# Design review: a minibinder against an Actinoplanes MarR regulator

This site on a DNA-binding MarR family transcriptional regulator from Actinoplanes posed a mixed chemical problem. One side presented a row of long, flexible, positively charged arginines, and the other a patch of valine, histidine, serine and threonine. A 71-residue minibinder had to cover both with its second and third helices.

Target sequence: MTTAVVPTPAGNLLSSSEEQFFNLFLSAAAAVHRRVSTDLVHDHSITLSDYRALRNLDVATDRRMRLQALADASFLSRSRISRMVRTFERRGFVQRERAEDDGRGWYVRLTPAGQSWLTYFEHSYAQSVRRHALSALDPAAVRAVTAAAQLLA

Starting binder sequence: MKGLLARVLRALEEAKKQPNPAEYFDKVIDEIEEEFDREMDSYSEEEKEAYEAIKEFALSQLERLEAEAAA

Predicted starting complex, target first:
């Protein structure tokens, strides 16, 4: 790592290299997200956000989550997750259940059809991620970006 | 798929005239989603992509209407 002096203009302002890093980090993440999502929309008629929400259910205990927990895990508002769940329910991927343990709110459960759907498309998802996010990075670069992302999470 | 954006924009204008704009527009989005689900196998890749973009716009507008109702 070069320690070339990049002047910090006026104390609190970002340097040129700091601004470049931040802009590229955000731009790359957005571009990769868009490209993978476009592949999934073309091939499977769902977005990357939809796919990730279903994956959150798949890895949850008993493949079910409270609706708010699903929203939180997916980084989506309550309104958006509610609509997504309605769409998933119409397609047969999930089923809403009244919360029996306290009678408040709803659980969302991944159905066997939803599980089958995820398994069927895991290959397409992996191919898209490899094509758009990984093909330009060697293993050391992947490790470095992963480490940085963990510090920021 | 043709005219979907125009339909959404007209519905948004109509929603502003309703006693509960968010509720009105929410129902329109529901209708659009149900129609898409019934016919999605007939849409091209480009039409599916356009649908998702228009849906995202519509959902952003719904969120604004919901925020205005709460203010």
């Amino acid at each position: 790592m070069t320690t070339a002096v990049v002047p910090t203009p006026a104390g609190n302002l970002l340097s040129s290299s700091e601004e470049q890093f931040f802009n590229l980090f955000l731009s790359a993440a957005a571009a990769v997200h868009r490209r993978v999502s476009t592949d999934l929309v073309h091939d499977h008629s769902i977005t990357l956000s939809d796919y990730r929400a279903l994956r959150n259910l798949d890895v949850a205990t008993d493949r079910r989550m409270r609706l708010q927990a699903l929203a939180d895990a997916s980084f989506l508002s309550r309104s958006r997750i509610s609509r997504m769940v309605r769409t998933f329910e119409r397609r047969g991927f999930v089923q809403r259940e009244r919360a029996e343990d306290d009678g408040r709110g709803w659980y969302v459960r991944l159905t066997p059809a939803g599980q089958s759907w995820l398994t069927y498309f895991e290959h397409s998802y992996a191919q898209s991620v490899r094509r758009h996010a990984l093909s330009a990075l060697d293993p050391a670069a992947v490790r470095a970006v992963t480490a940085a992302a963990q510090l920021l999470a | 798929m043709k005219g979907l954006l125009a339909r959404v924009l007209r519905a948004l204008e109509e929603a502003k005239k309703q006693p509960n704009p968010a509720e009105y527009f929410d129902k329109v989005i529901d209708e659009i989603e149900e129609e898409f689900d019934r016919e999605m196998d007939s849409y091209s890749e480009e039409e599916k992509e356009a649908y998702e973009a228009i849906k995202e716009f519509a959902l952003s507008q719904l969120e604004r209407l919901e925020a205005e109702a709460a203010a």

All the complexes were modeled, and the binding outcomes are predictions drawn from them, not measurements. Each design was made from and compared with the current lead, initially the starting binder. Substitutions always refer to the binder.

## Helix 3 and the interface margins

E45Y/K48F placed two aromatic rings on helix 3. Binder E45 had rested against target H42, near the like-charged target D43, while binder K48 had touched target V41 and hydrogen-bonded to target S45. The model suggested that the pair left affinity far lower than before. No reliable bound arrangement emerged. Phenylalanine cannot make lysine's hydrogen bond, although either ring could have been responsible.

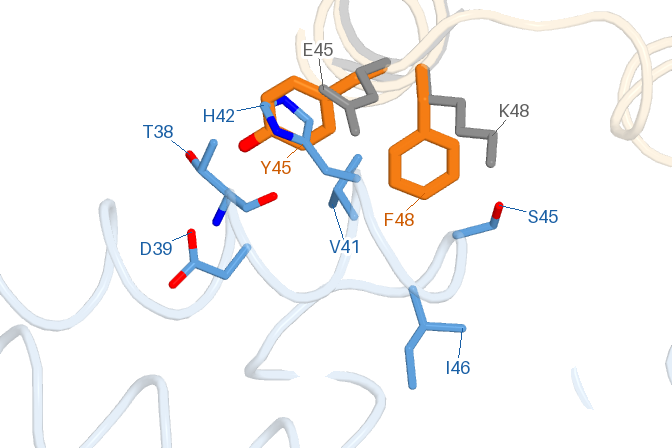
E45Y/K48F overlaid on the lead's pose, with old side chains in gray, new ones in orange and target residues, including V41, H42 and S45, in blue. These views use one predicted model apiece and draw its polar contacts as dashes; the text follows the consensus of the predictions, so the two can differ.

L59I altered a helix 3 leucine that lay against target R83. When it was introduced into the current lead, predicted binding declined sharply, and the binder could not be placed with confidence. Isoleucine branches closer to the backbone and favors helices less, so shape probably mattered beyond hydrophobicity.

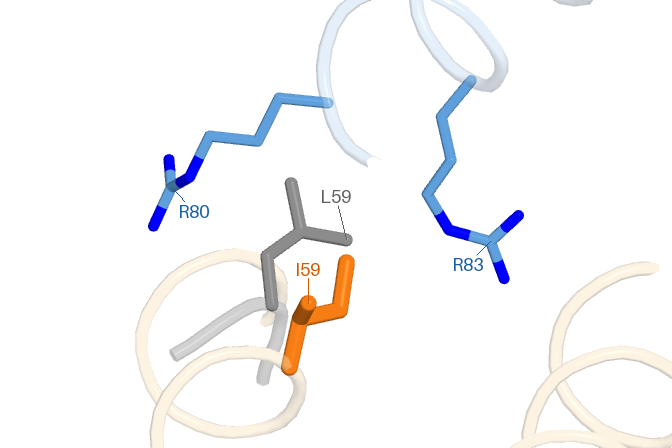
L59I overlaid on the lead's pose, beside target R80 and R83.

F36Y/E66D changed two marginal residues: binder F36 only grazed target R91, as binder E66 did target S79. What the pair did, in the prediction, was greatly reduce binding. The docking became uncertain, which such faint contacts did not explain.

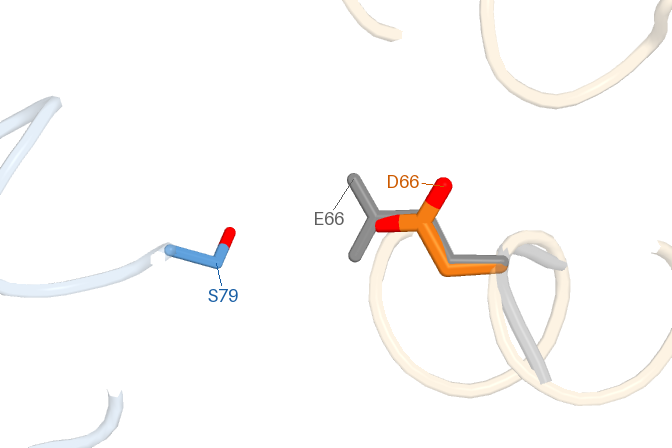
E66D overlaid on the lead's pose, near target S79.

## Along the target's arginines

D26E lengthened a helix 2 aspartate that held target R83 through a salt bridge and a backbone hydrogen bond. The model suggested that this left affinity much lower, with no dependable pose. Since the charge was unchanged, the extra methylene may have misplaced the carboxylate.

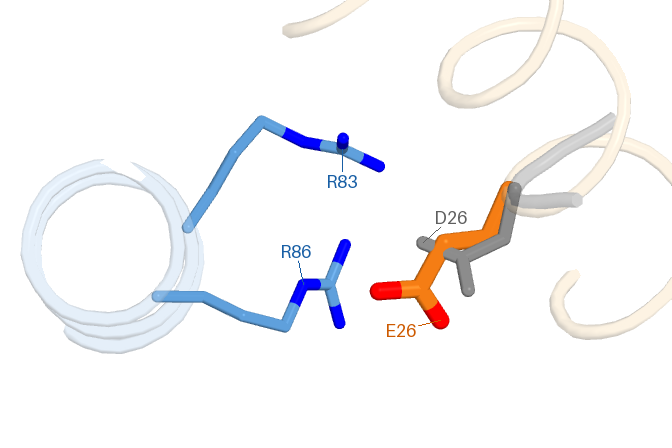
D26E beside target R83 and R86.

M40N/K55N replaced a methionine that contacted target S45 and R91 and a lysine with no consistent target partner. With both in the current lead, computed binding fell steeply and the complex was poorly defined. Asparagine may have been too short and polar to replace methionine's packing, but an effect of K55N could not be excluded.

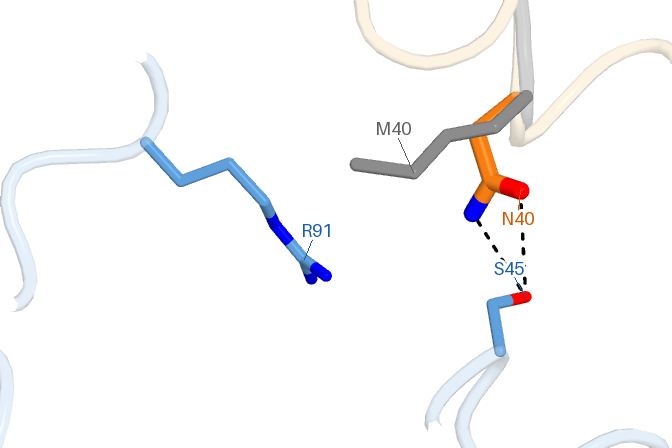
M40N beside target S45 and R91.

I29Q/M40Q changed the same methionine along with binder I29, which leaned on target R83. Their predicted effect was to reduce binding, and no clear binding mode remained. Both substitutions made nonpolar contacts polar, which plausibly suited the hydrocarbon stems of the arginines less well.

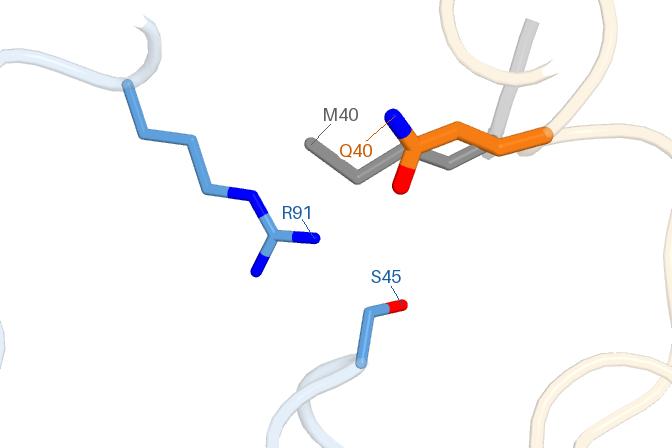
M40Q overlaid on the lead's pose, beside target S45 and R91.

E34N/E63N removed two acids. Binder E34 had lain against target R90, and binder E63 had both contacted and salt-bridged target R80. Modeling indicated that the pair left affinity far below the lead's, with the binder's position unresolved. Shorter, neutral side chains probably gave up both reach and attraction to this positive surface.

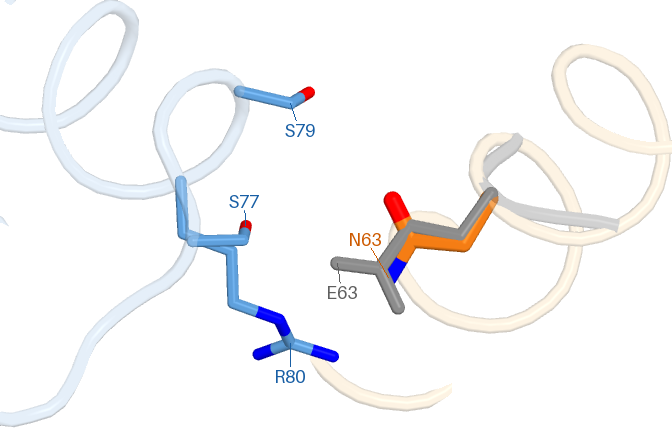
E63N overlaid on the lead's pose, near target S77, S79 and R80.

## The patch around target V41

E52F put an aromatic ring in place of a helix 3 glutamate that sat against target V41 and T47. When it entered the current lead, predicted binding improved greatly. Binder F52 kept both contacts and added target S45, while binder E63 stopped packing against target R80. The ring likely suited the methyl groups of valine and threonine better than a carboxylate, which is costly to withdraw from water. E52F was carried forward in the new lead.

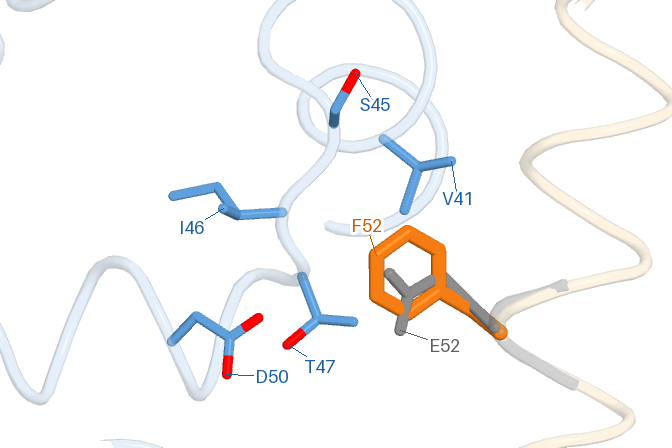
E52F among target V41, S45, I46, T47 and D50.

K48E reversed the charge of a lysine that now touched target V41 and hydrogen-bonded to target S45 and the backbone of target H42. What it did in the model was severely reduce binding, leaving no trustworthy pose. Glutamate is shorter and cannot donate hydrogen bonds as lysine does. Loss of that donor would also fit the earlier design containing K48F.

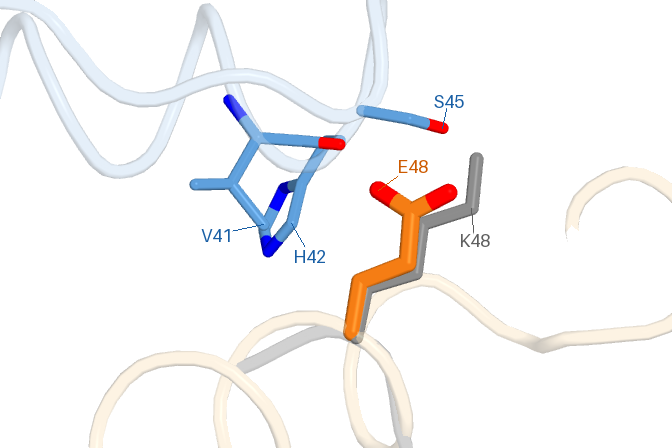
K48E overlaid on the lead's pose, beside target V41, H42 and S45.

## Across both binding helices

D37E/L59I lengthened an aspartate that salt-bridged target R90 and R91, and reshaped the leucine now lying against target R80 and R83. The model suggested that these left affinity far lower, and it settled on no convincing complex. L59I had been damaging alone in the starting binder, so this design said little about D37E.

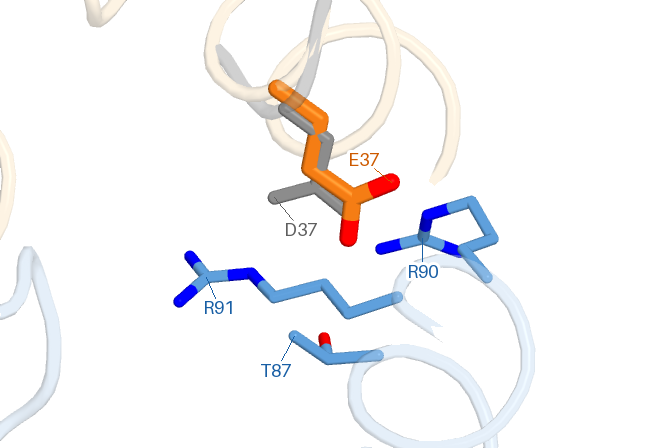
D37E overlaid on the lead's pose, near target T87, R90 and R91.

F52A cut the side chain covering target V41, S45 and T47 back to a methyl group. Once it was introduced, predicted binding dropped heavily and the binder's placement became unreliable. This implied that E52F had done more than remove a charge, and that the ring's own packing mattered.

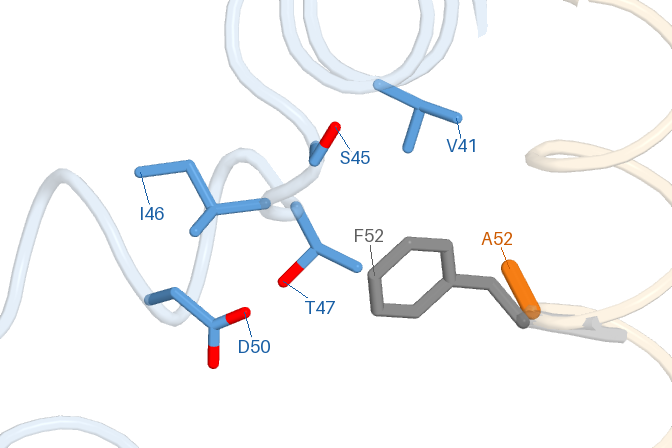
F52A overlaid on the lead's pose, facing target V41, S45 and T47.

E33H/E49S replaced an acid on each helix. Binder E33 had lain along target R83 and salt-bridged it and target R90, while binder E49 had touched and hydrogen-bonded to target H42. The computed effect was to weaken binding greatly, with no well-defined interface. A mostly neutral histidine would be expected to forfeit the salt bridges, and serine might not reach its partner, but the two effects were not separated.

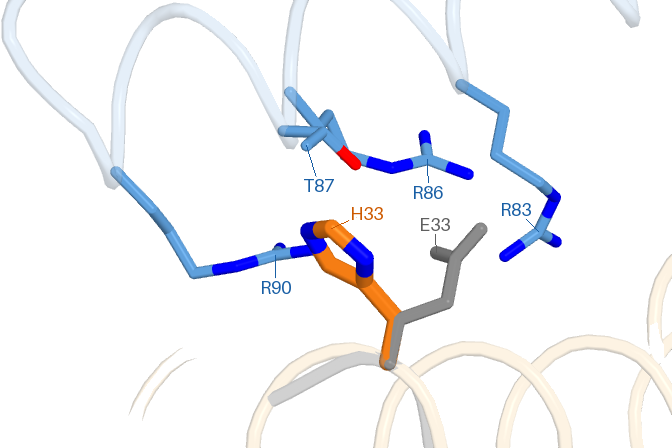
E33H overlaid on the lead's pose, among target R83, R86, T87 and R90.

D26N/E45S also replaced an acid on each helix. In the current lead, binder D26 formed salt bridges with target R83 and R86, and binder E45 rested on target H42. The model suggested that the pair left affinity higher than before. Binder N26 hydrogen-bonded to target R83 and binder S45 retained the contact with target H42, although binder K48 lost its bond to that histidine's backbone.

Asparagine preserves aspartate's length, which may explain why it was accommodated where glutamate was not. Serine may have eased the repulsion from target D43 suggested by the starting complex. Neither substitution could be credited alone, and both were carried forward alongside E52F.

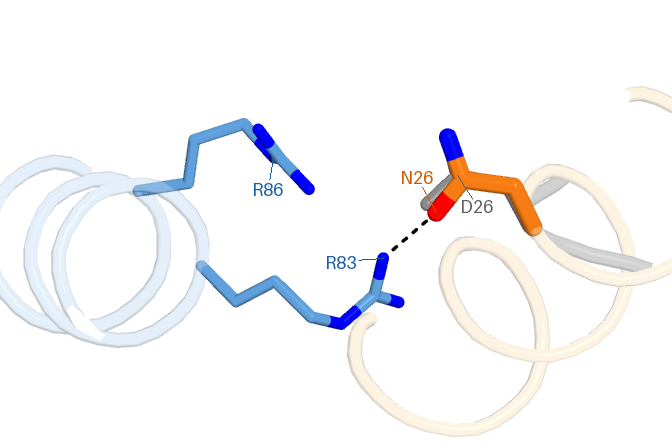
D26N beside target R83 and R86.

## Helix 2 and its target partners

F36R/E66R introduced two arginines. Binder F36 by now contacted target S45, whereas binder E66 still only brushed target S79. When the pair was added to the current lead, modeled binding declined steeply and no credible pose was found. Repulsion from the target's arginines or loss of the ring's packing could have contributed.

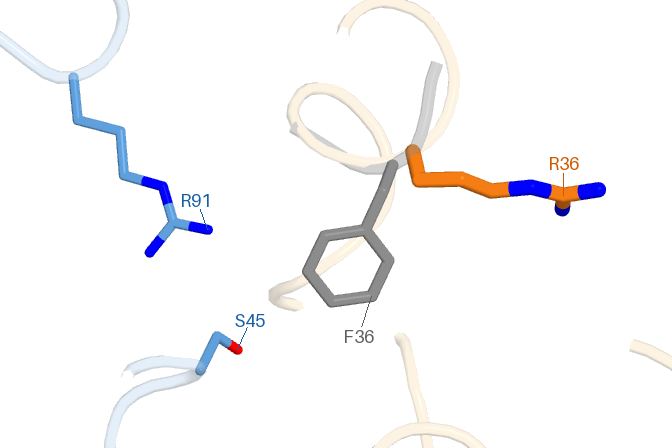
F36R overlaid on the lead's pose, near target S45 and R91.

N26R/I29S changed two partners of target R83, one hydrogen-bonded to it and the other packed against it. What the pair did was cut predicted binding drastically, leaving the bound geometry uncertain. It probably put a like charge beside that arginine while removing its nonpolar support.

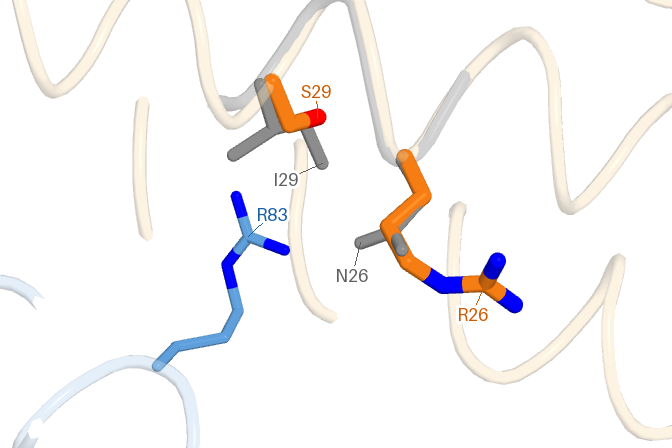
N26R/I29S overlaid on the lead's pose, beside target R83.

D37E, now on its own, extended the aspartate that bridged target R90 and R91. The model suggested that it left affinity lower than before. Binder E37 kept the salt bridge to target R90 but lost the one to target R91, while binder K48 regained its bond to the backbone of target H42. The shorter acid apparently sat better between the two arginines.

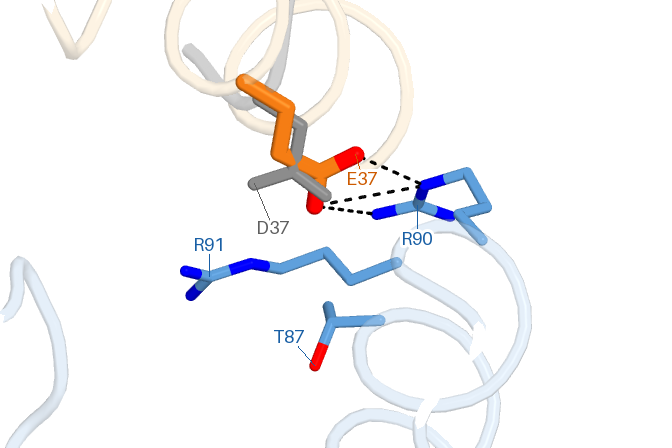
D37E beside target T87, R90 and R91.

## The interface as a whole

The best design overall carried D26N/E45S/E52F. Its predicted binding was far better than the starting binder's, and its interface was modeled with confidence.

Final binder sequence: MKGLLARVLRALEEAKKQPNPAEYFNKVIDEIEEEFDREMDSYSSEEKEAYFAIKEFALSQLERLEAEAAA

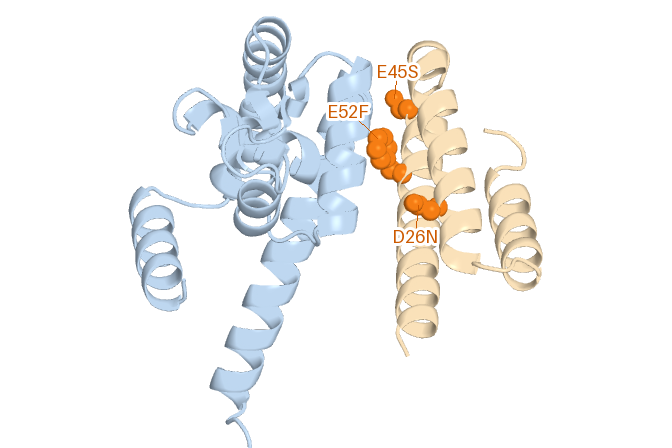
The final complex, with the target in pale blue, the binder in pale orange and the D26N/E45S/E52F side chains as orange spheres.

At the patch formed by target V41, S45 and T47, the predictions favored a large hydrophobic side chain at binder position 52, where phenylalanine far outranked glutamate and alanine. Nearby, they favored a long hydrogen-bond donor, binder K48, and the best design met target H42 with binder S45 and E49.

Along the arginines, they favored well-placed acids combined with nonpolar packing. Binder D30, E33, D37, E56 and E63 supplied the salt bridges, although D30 and E56 were never varied. Binder I29, M40 and L59 supplied packing, with only the leucine tested alone. A short, neutral hydrogen-bonding residue served at binder position 26, at least when paired with E45S.

The predictions argued against lengthening the aspartates at binder positions 26 and 37, using isoleucine at 59, reversing the charge at 48 or removing the ring at 52. On the less direct evidence of paired substitutions, they also disfavored polar replacements for binder I29, F36 and M40, and added positive charge facing the target's arginines.